# Mutations in a nanobody against a lumazine-binding protein

The nanobody covers a patch of a bacterial lumazine-binding protein made up of a helix, neighbouring strands and loops. The surface mixes hydrophobic side chains with polar and charged ones. Nothing here is measured in a lab: every structure and every effect is a computed prediction.

Target sequence: MSIEEKIEQVIDDLIQTATTYDISKLDNIYHDKLKVVMIDIDDNVNIADKETFKNIFKSKKEAGDPPMNTWAKYHKIDVDGTNAHVLLSRKNNLSGVNQILTLSIDLLFEDNRWQVIREVIFLRPDLE

Starting nanobody: EVQLVESGGGLVQAGGSLRLSCVASGIKLSPFFMAWYRQPPGNERDWVATILFGDPFPADSVKGRFTVSRDNAKNTLYLQMNSLEPEDTATYYCWDVPRGIWGQGTLVTVSS

Here is the predicted structure of the unmutated complex.
């Protein structure tokens, strides 16, 4: 399995884990220094750390929310030593309605595994 | 003490309007993810509307009638409810999603 295929598998696992609210698995995929930058259509920026972002999924699980949309389309996977970057699109219904996301994801190889250390998420309306 | 307190509920005639308020104390409202849920008498809690980065996302059952907004200077989330129907009768809760904090609820009763 190429390194790019391994990186793709990590992101596939992240999507499955997050959309089904598996908090313990999220804890292994996300690096302890994770930052998630969310940018909405009006260029408003919010930054969450690992615990804040995990708590979104924990809260949705406790509220009994159904699993979220898993659709994804990979655009680019780049690997440079112990760093990797993934550019992808997703359909996500975190808000309760479907949204299109463009995601820039950085990964770091540390502790003998690839971990997500940064996500930059551009939120867009889902124009059916 | 960190808490969310809803207010503005009450008895209203069908076709009427109410504005609910959710005031956060001891903490600022989540900057990016707040929601309203409601629990009709004897039923499960239902999603009503979400505000994500100031963008409102209403449930289909309330779309065009309910509007969610926030005023960060007042640390307050709002739910404007128009064209109320008897089926909107419920206890309404605000929810700080990233923090997992629910308010105590405010009762809305819509009479026919």

Numbering is sequential along each chain and follows no antibody scheme. At the start, the binder's CDR1 touches the target's strands, helix and L94, CDR2 spans the strands and the loop around target S95, and CDR3 lies against the helix. Each mutant is made from the best design so far, called the parent, and compared with it.

## F33L, L52H and F53K

The F33L, L52H and F53K changes seem to hurt predicted binding. In the parent, F33 rests on target I56 and L94, L52 only grazes the surface, and F53 lies against target M38, D40, N46 and L123. The mutant cannot be placed reliably. Lost hydrophobic packing is a plausible cause, though no single mutation can be blamed.

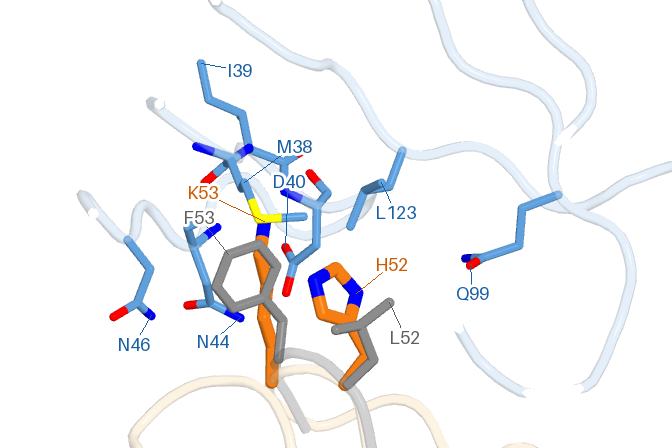
F53K and L52H are laid onto the parent's pose near target M38, D40 and L123, with old side chains gray, new ones orange and target residues blue. The close-ups each come from a single predicted structure, whose polar contacts are dashed; a bond that most other predictions lack is treated as absent in the text.

## L29N, D55S and P98A

With L29N, D55S and P98A, the modelled association seems to improve greatly, and all three are carried forward. Binder D55 sits near the like charges of target D40 and D42, so a neutral serine probably relieves repulsion. A98 touches target I56 more lightly than proline does, position 29 has no steady contact either way, and binder F53 gains target N44 and V45. The individual contributions cannot be separated.

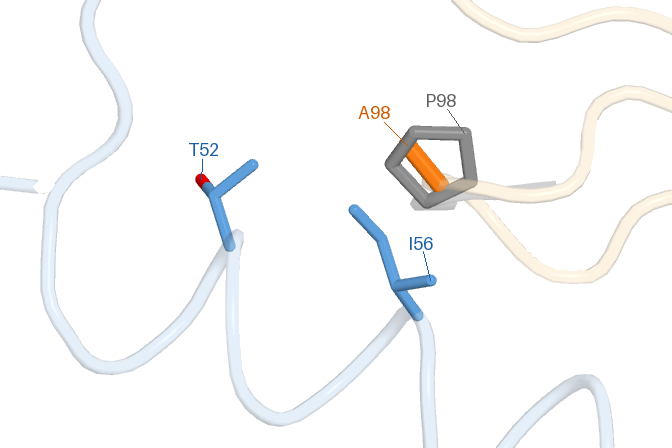
P98A is shown beside target T52 and I56.

## F32S

Predicted binding by the F32S mutant trails far behind that of the parent. In CDR1, F32 covers target M38 and N46 on the strands. Serine is probably too small and polar to replace the ring there, and the mutant has no dependable pose.

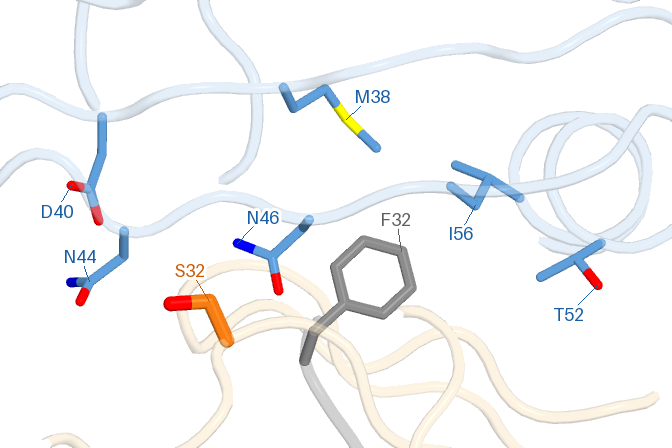
F32S is shown with target M38, N46, T52 and I56.

## F57E

As a result of F57E, predicted affinity decreases sharply. The CDR2 ring lies across target S95, V97 and Q99, whereas the glutamate mutant has no clear placement. A carboxylate is costly to strip of water and is likely a poor partner for the target's valine.

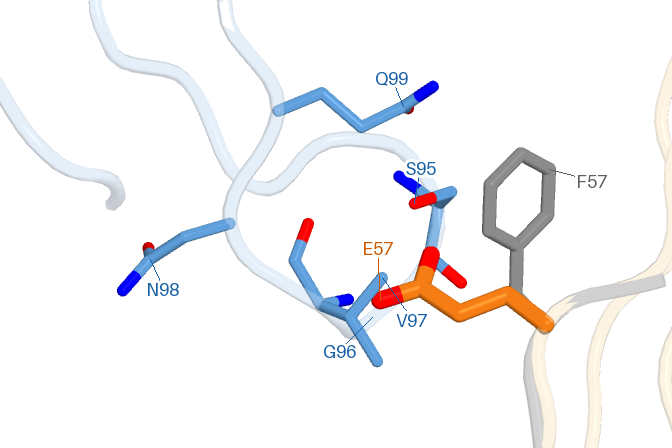
F57E is laid onto the parent's pose beside target S95, V97 and Q99.

## F33I, F57Q and R99N

If F33I, F57Q and R99N are introduced, binding is expected to weaken greatly. The binder gives up one ring against target I56 and L94 and another against target S95, V97 and Q99, while its R99 only brushes target N55. The rings are the likelier losses, but the mutant's pose is too uncertain to confirm this.

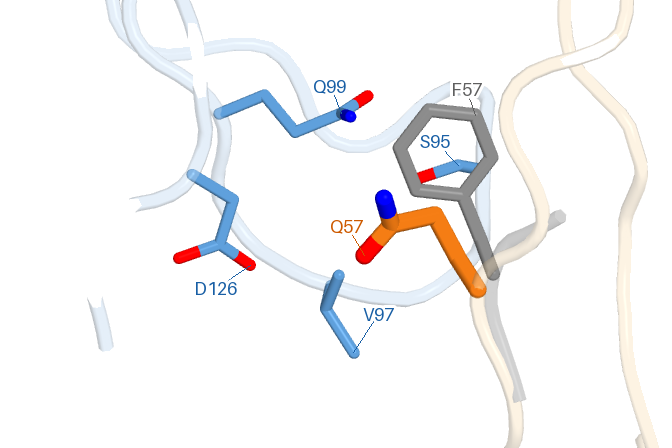
F57Q is shown with target S95, V97 and Q99.

## V97M

The V97M change seems to help predicted binding greatly, and it joins the parent. This CDR3 position keeps its backbone hydrogen bond to target S59, while its packing shifts from target I56 to S59 and K60. The longer, flexible methionine may fit better along the helix.

Elsewhere, binder Y37 gains packing against target D65, binder R45 hydrogen-bonds to the backbone of target E62, and binder W95 exchanges target K60 for E62.

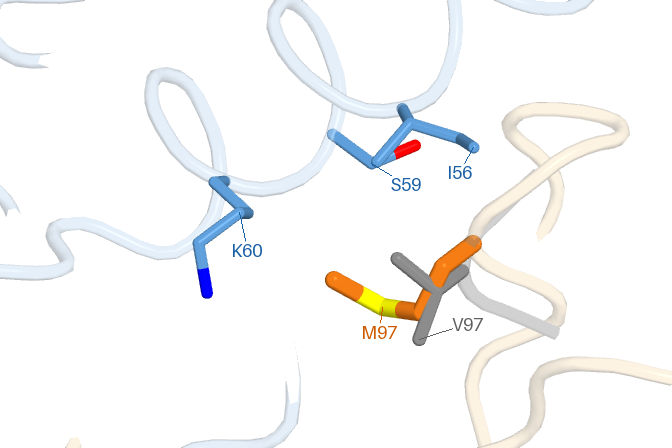
V97M is shown with target I56, S59 and K60.

## F33A

With F33A, the modelled association seems to deteriorate severely. In CDR1, F33 bridges I56 on the target's helix and L94 on its loop. A methyl group probably leaves a gap between these hydrophobic side chains, although no trustworthy pose emerges to show it.

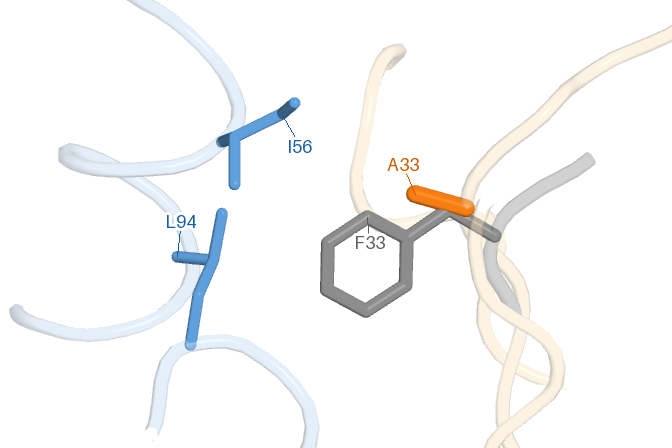
F33A is shown with target I56 and L94.

## F53Y

Predicted binding by the F53Y mutant trails that of the parent. Tyrosine keeps the ring's contacts with target M38, D40, N44, V45 and N46, and adds hydrogen bonds to the backbone of M38 and N46. The contacts alone do not explain the decline. Burying the hydroxyl may cost more than those bonds return.

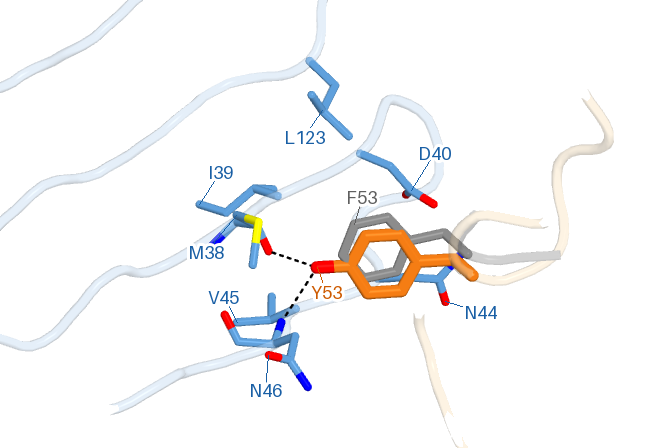
F53Y is shown among target M38, D40, N44 and N46.

## T50Y

As a result of T50Y, computed affinity decreases steeply. In CDR2, T50 sits against target S95 and hydrogen-bonds to its backbone. Tyrosine also has a hydroxyl, but holds it much farther out on a ring that probably crowds the target's loop. The mutant's placement is unresolved.

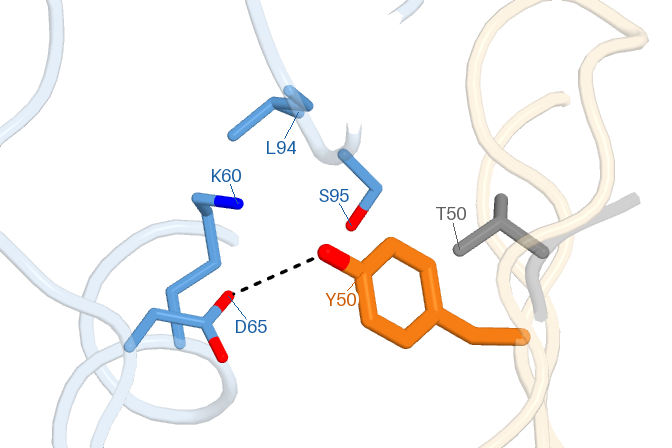
T50Y is shown with target K60, D65, L94 and S95.

## F32Q

If F32Q is introduced, binding is predicted to weaken greatly. The parent's ring meets target M38 and N46, and no reliable contacts can be assigned to the glutamine. Since both serine and the longer glutamine fare badly, restoring length with a polar chain appears insufficient.

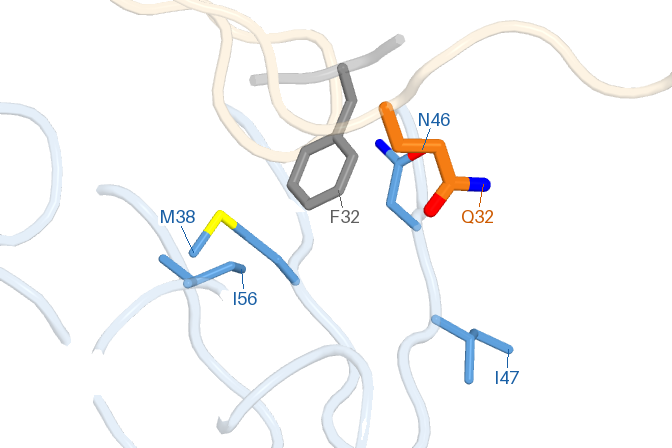
F32Q is shown with target M38, N46 and I56.

## F53N

The F53N change seems to hurt predicted binding badly. Asparagine retains target N44 but loses M38, D40, V45 and N46. Across the interface, binder Y37 also loses target A63 and D65, including its hydrogen bond. This suggests that hydrophobic bulk at binder position 53 helps seat the whole nanobody.

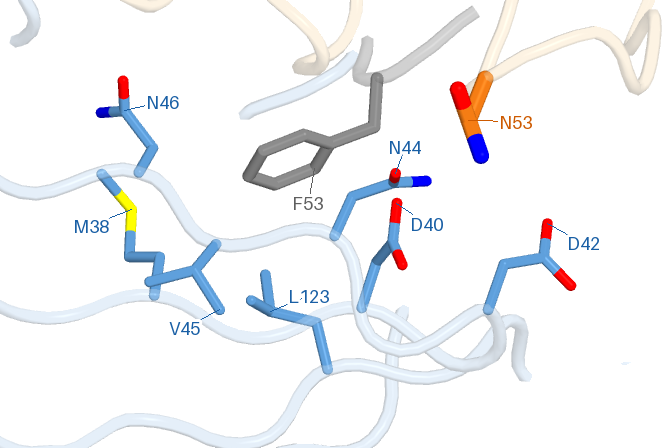
F53N is shown among target M38, D40, N44 and N46.

## F57E in the M97 parent

With F57E, now made in the parent carrying M97, the modelled association seems to deteriorate sharply. The ring against target S95, V97 and Q99 is removed, and the pose is again uncertain. The gain along the helix apparently cannot make up for it.

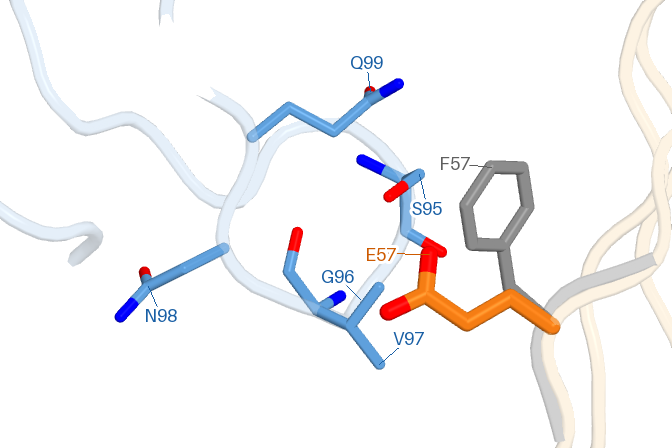
F57E is overlaid on the parent's pose near target S95, V97 and Q99.

## F53L

Predicted binding by the F53L mutant surpasses that of the parent, and leucine is carried forward. It keeps target M38, D40, N44 and N46, trades V45 for I39 and L123, and hydrogen-bonds through its own backbone to N44. Binder F32 also gains target T52 and I56. A smaller side chain that remains hydrophobic may settle closer to the strands than a flat ring can.

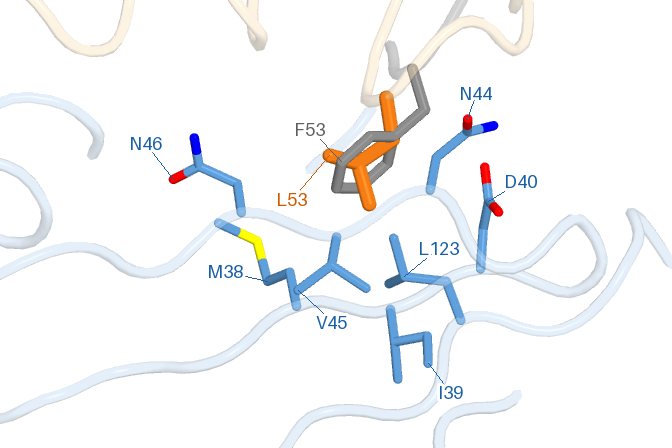
F53L is shown among target M38, I39, N44 and L123.

## F32L, F57I and P58F

As a result of F32L, F57I and P58F, predicted affinity decreases greatly. Aliphatic chains replace the ring on target M38, N46, T52 and I56 and the ring on target S95, V97 and Q99. Binder P58 only skims target V97, but may help shape CDR2. With no settled pose for the mutant, any of these changes could be responsible.

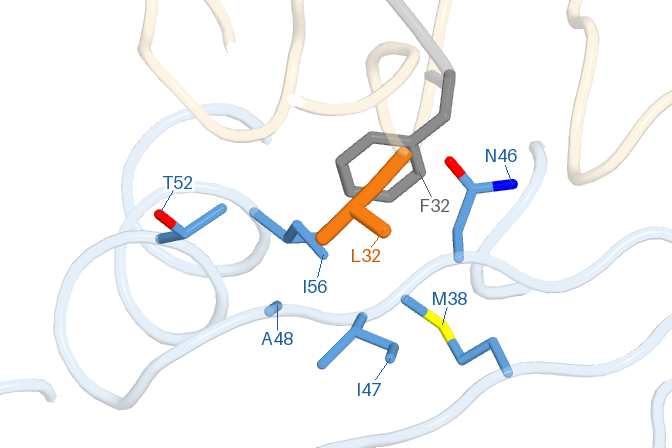
F32L is shown with target M38, N46, T52 and I56.

## W95Y

If W95Y is introduced, binding is expected to weaken severely. At the base of CDR3, W95 leans on target E62 and A63. Tyrosine makes no lasting target contact, and the nanobody adopts a different pose. The larger indole may be needed to hold the binder's orientation at this end of the helix.

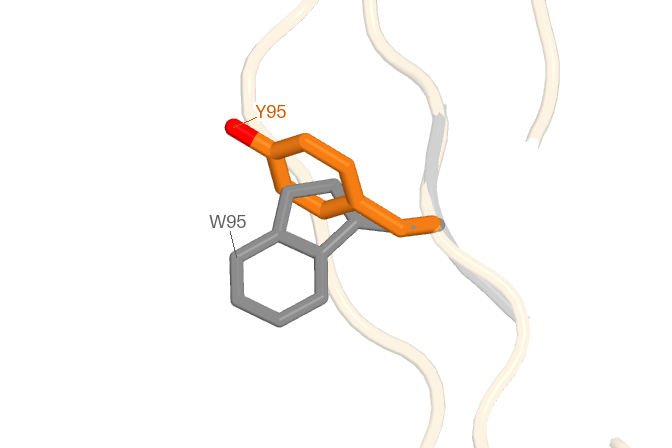
W95Y is shown with the parent laid onto the mutant's pose, with no target residue close enough to draw.

## F32T, M97Y and A98W

The F32T, M97Y and A98W changes seem to hurt predicted binding greatly. T32 replaces the ring's broad packing with a hydrogen bond to target N46. Y97 keeps methionine's contacts and adds a hydrogen bond to target D65. W98 extends beyond alanine's contacts at target N55 and I56 to reach M38, N46, A48 and T52, much of the surface that binder F32 covers in the parent.

Binder G100 and W102 gain contacts too, but Y37 loses its packing against target D65, and R45 its bond to target E62. The contacts do not readily explain so large a drop. Tryptophan may be a poor stand-in for F32, or the framework losses may outweigh the gains.

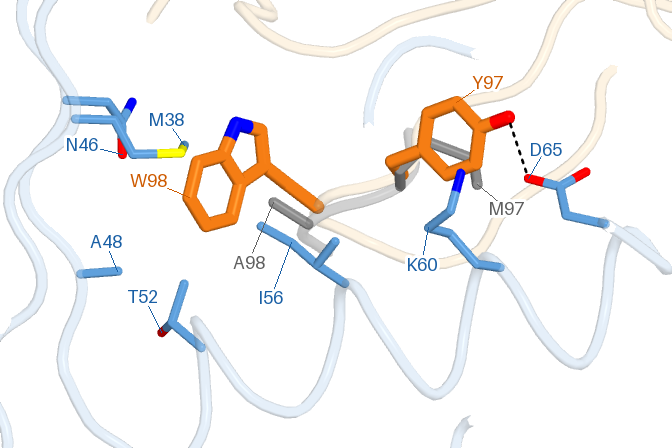
A98W and M97Y are shown with target M38, N46, I56, K60 and D65.

## G100R

With G100R, the computed association seems to deteriorate greatly. In CDR3, G100 makes only glancing contact with target S59, and the arginine mutant cannot be positioned with confidence. The loop may need glycine's small size or backbone freedom, or a positive charge may be unwelcome near target K58.

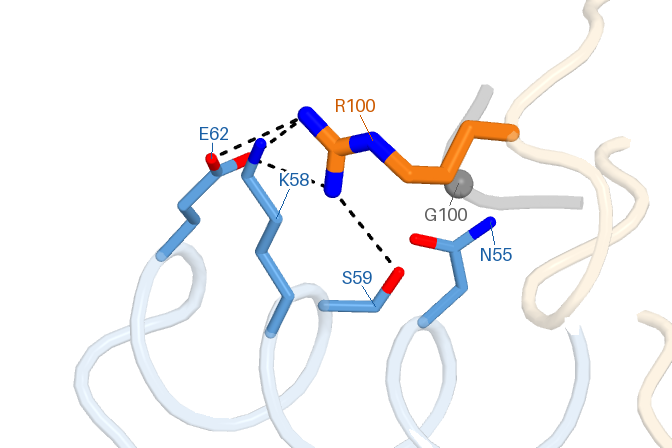
G100R is shown with target N55, K58, S59 and E62.

## L53I

Predicted binding by the L53I mutant trails that of the parent. Isoleucine retains target M38, D40, N44 and N46, but loses I39, L123 and the backbone bond to N44. Binder G54 gains a backbone bond to target D40, while binder Y37 and R45 lose their hydrogen bonds to target D65 and E62. Branching nearer the backbone probably changes how the binder sits.

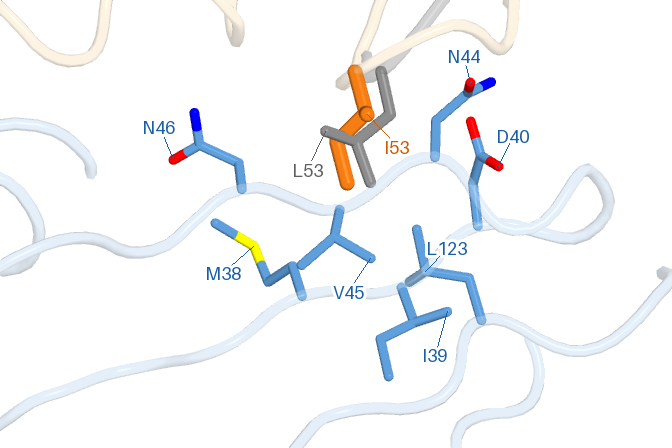
L53I is shown among target M38, I39, N44 and L123.

## L53F, F57Y and R99H

As a result of L53F, F57Y and R99H, predicted affinity decreases sharply, and no firm pose emerges. L53F undoes an earlier gain on the target's strands, which probably explains part of the drop. F57Y adds a hydroxyl to the ring facing target S95, V97 and Q99, and R99H alters a faint contact with target N55. Neither of those two is tested alone.

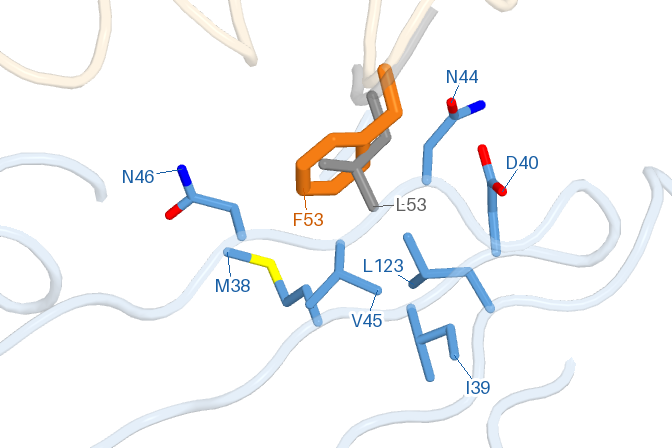
L53F is laid onto the parent's pose near target M38, I39, N44 and L123.

## L29N, F53L, D55S, V97M and P98A combined

The best design carries these five mutations. It is predicted to bind far better than the starting nanobody, and its interface is modelled with confidence.

Final nanobody: EVQLVESGGGLVQAGGSLRLSCVASGIKNSPFFMAWYRQPPGNERDWVATILLGSPFPADSVKGRFTVSRDNAKNTLYLQMNSLEPEDTATYYCWDMARGIWGQGTLVTVSS

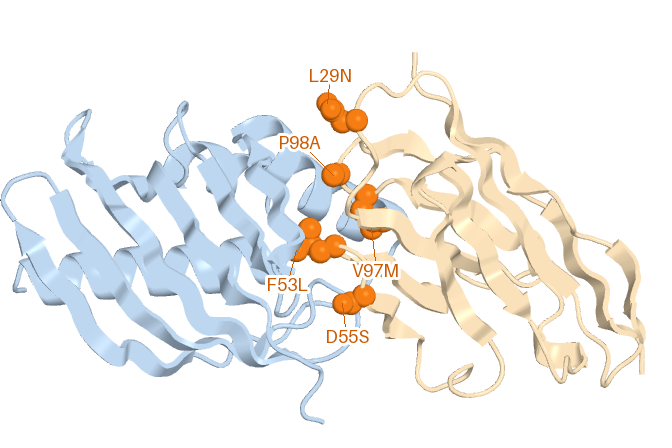
The final complex has the target in pale blue and the binder in pale orange, with side chains that differ from the start as orange spheres.

## What this target wants from a binder

The predictions favor aromatic anchors on the binder: F32 against target M38, N46, T52 and I56; F33 between target I56 and L94; F57 across target S95, V97 and Q99; and W95 against target E62 and A63. At binder position 53, facing the strands, they favor a hydrophobe of a particular shape. Leucine leads phenylalanine and isoleucine, while tyrosine and especially asparagine fall behind phenylalanine.

Along the helix, they favor methionine over valine at binder position 97, with framework Y37 and R45 hydrogen-bonding to target D65 and E62. Binder T50 and G100 both do far better than the bulky replacements tried. A neutral serine at binder position 55, near target D40 and D42, also appears suitable, though its benefit is seen only together with L29N and P98A.

The predictions argue against shrinking the aromatic anchors or making them polar, crowding binder positions 50 and 100, and probably placing negative charge beside target D40 and D42. Extra hydrogen bonds or contacts are not enough on their own to improve predicted binding.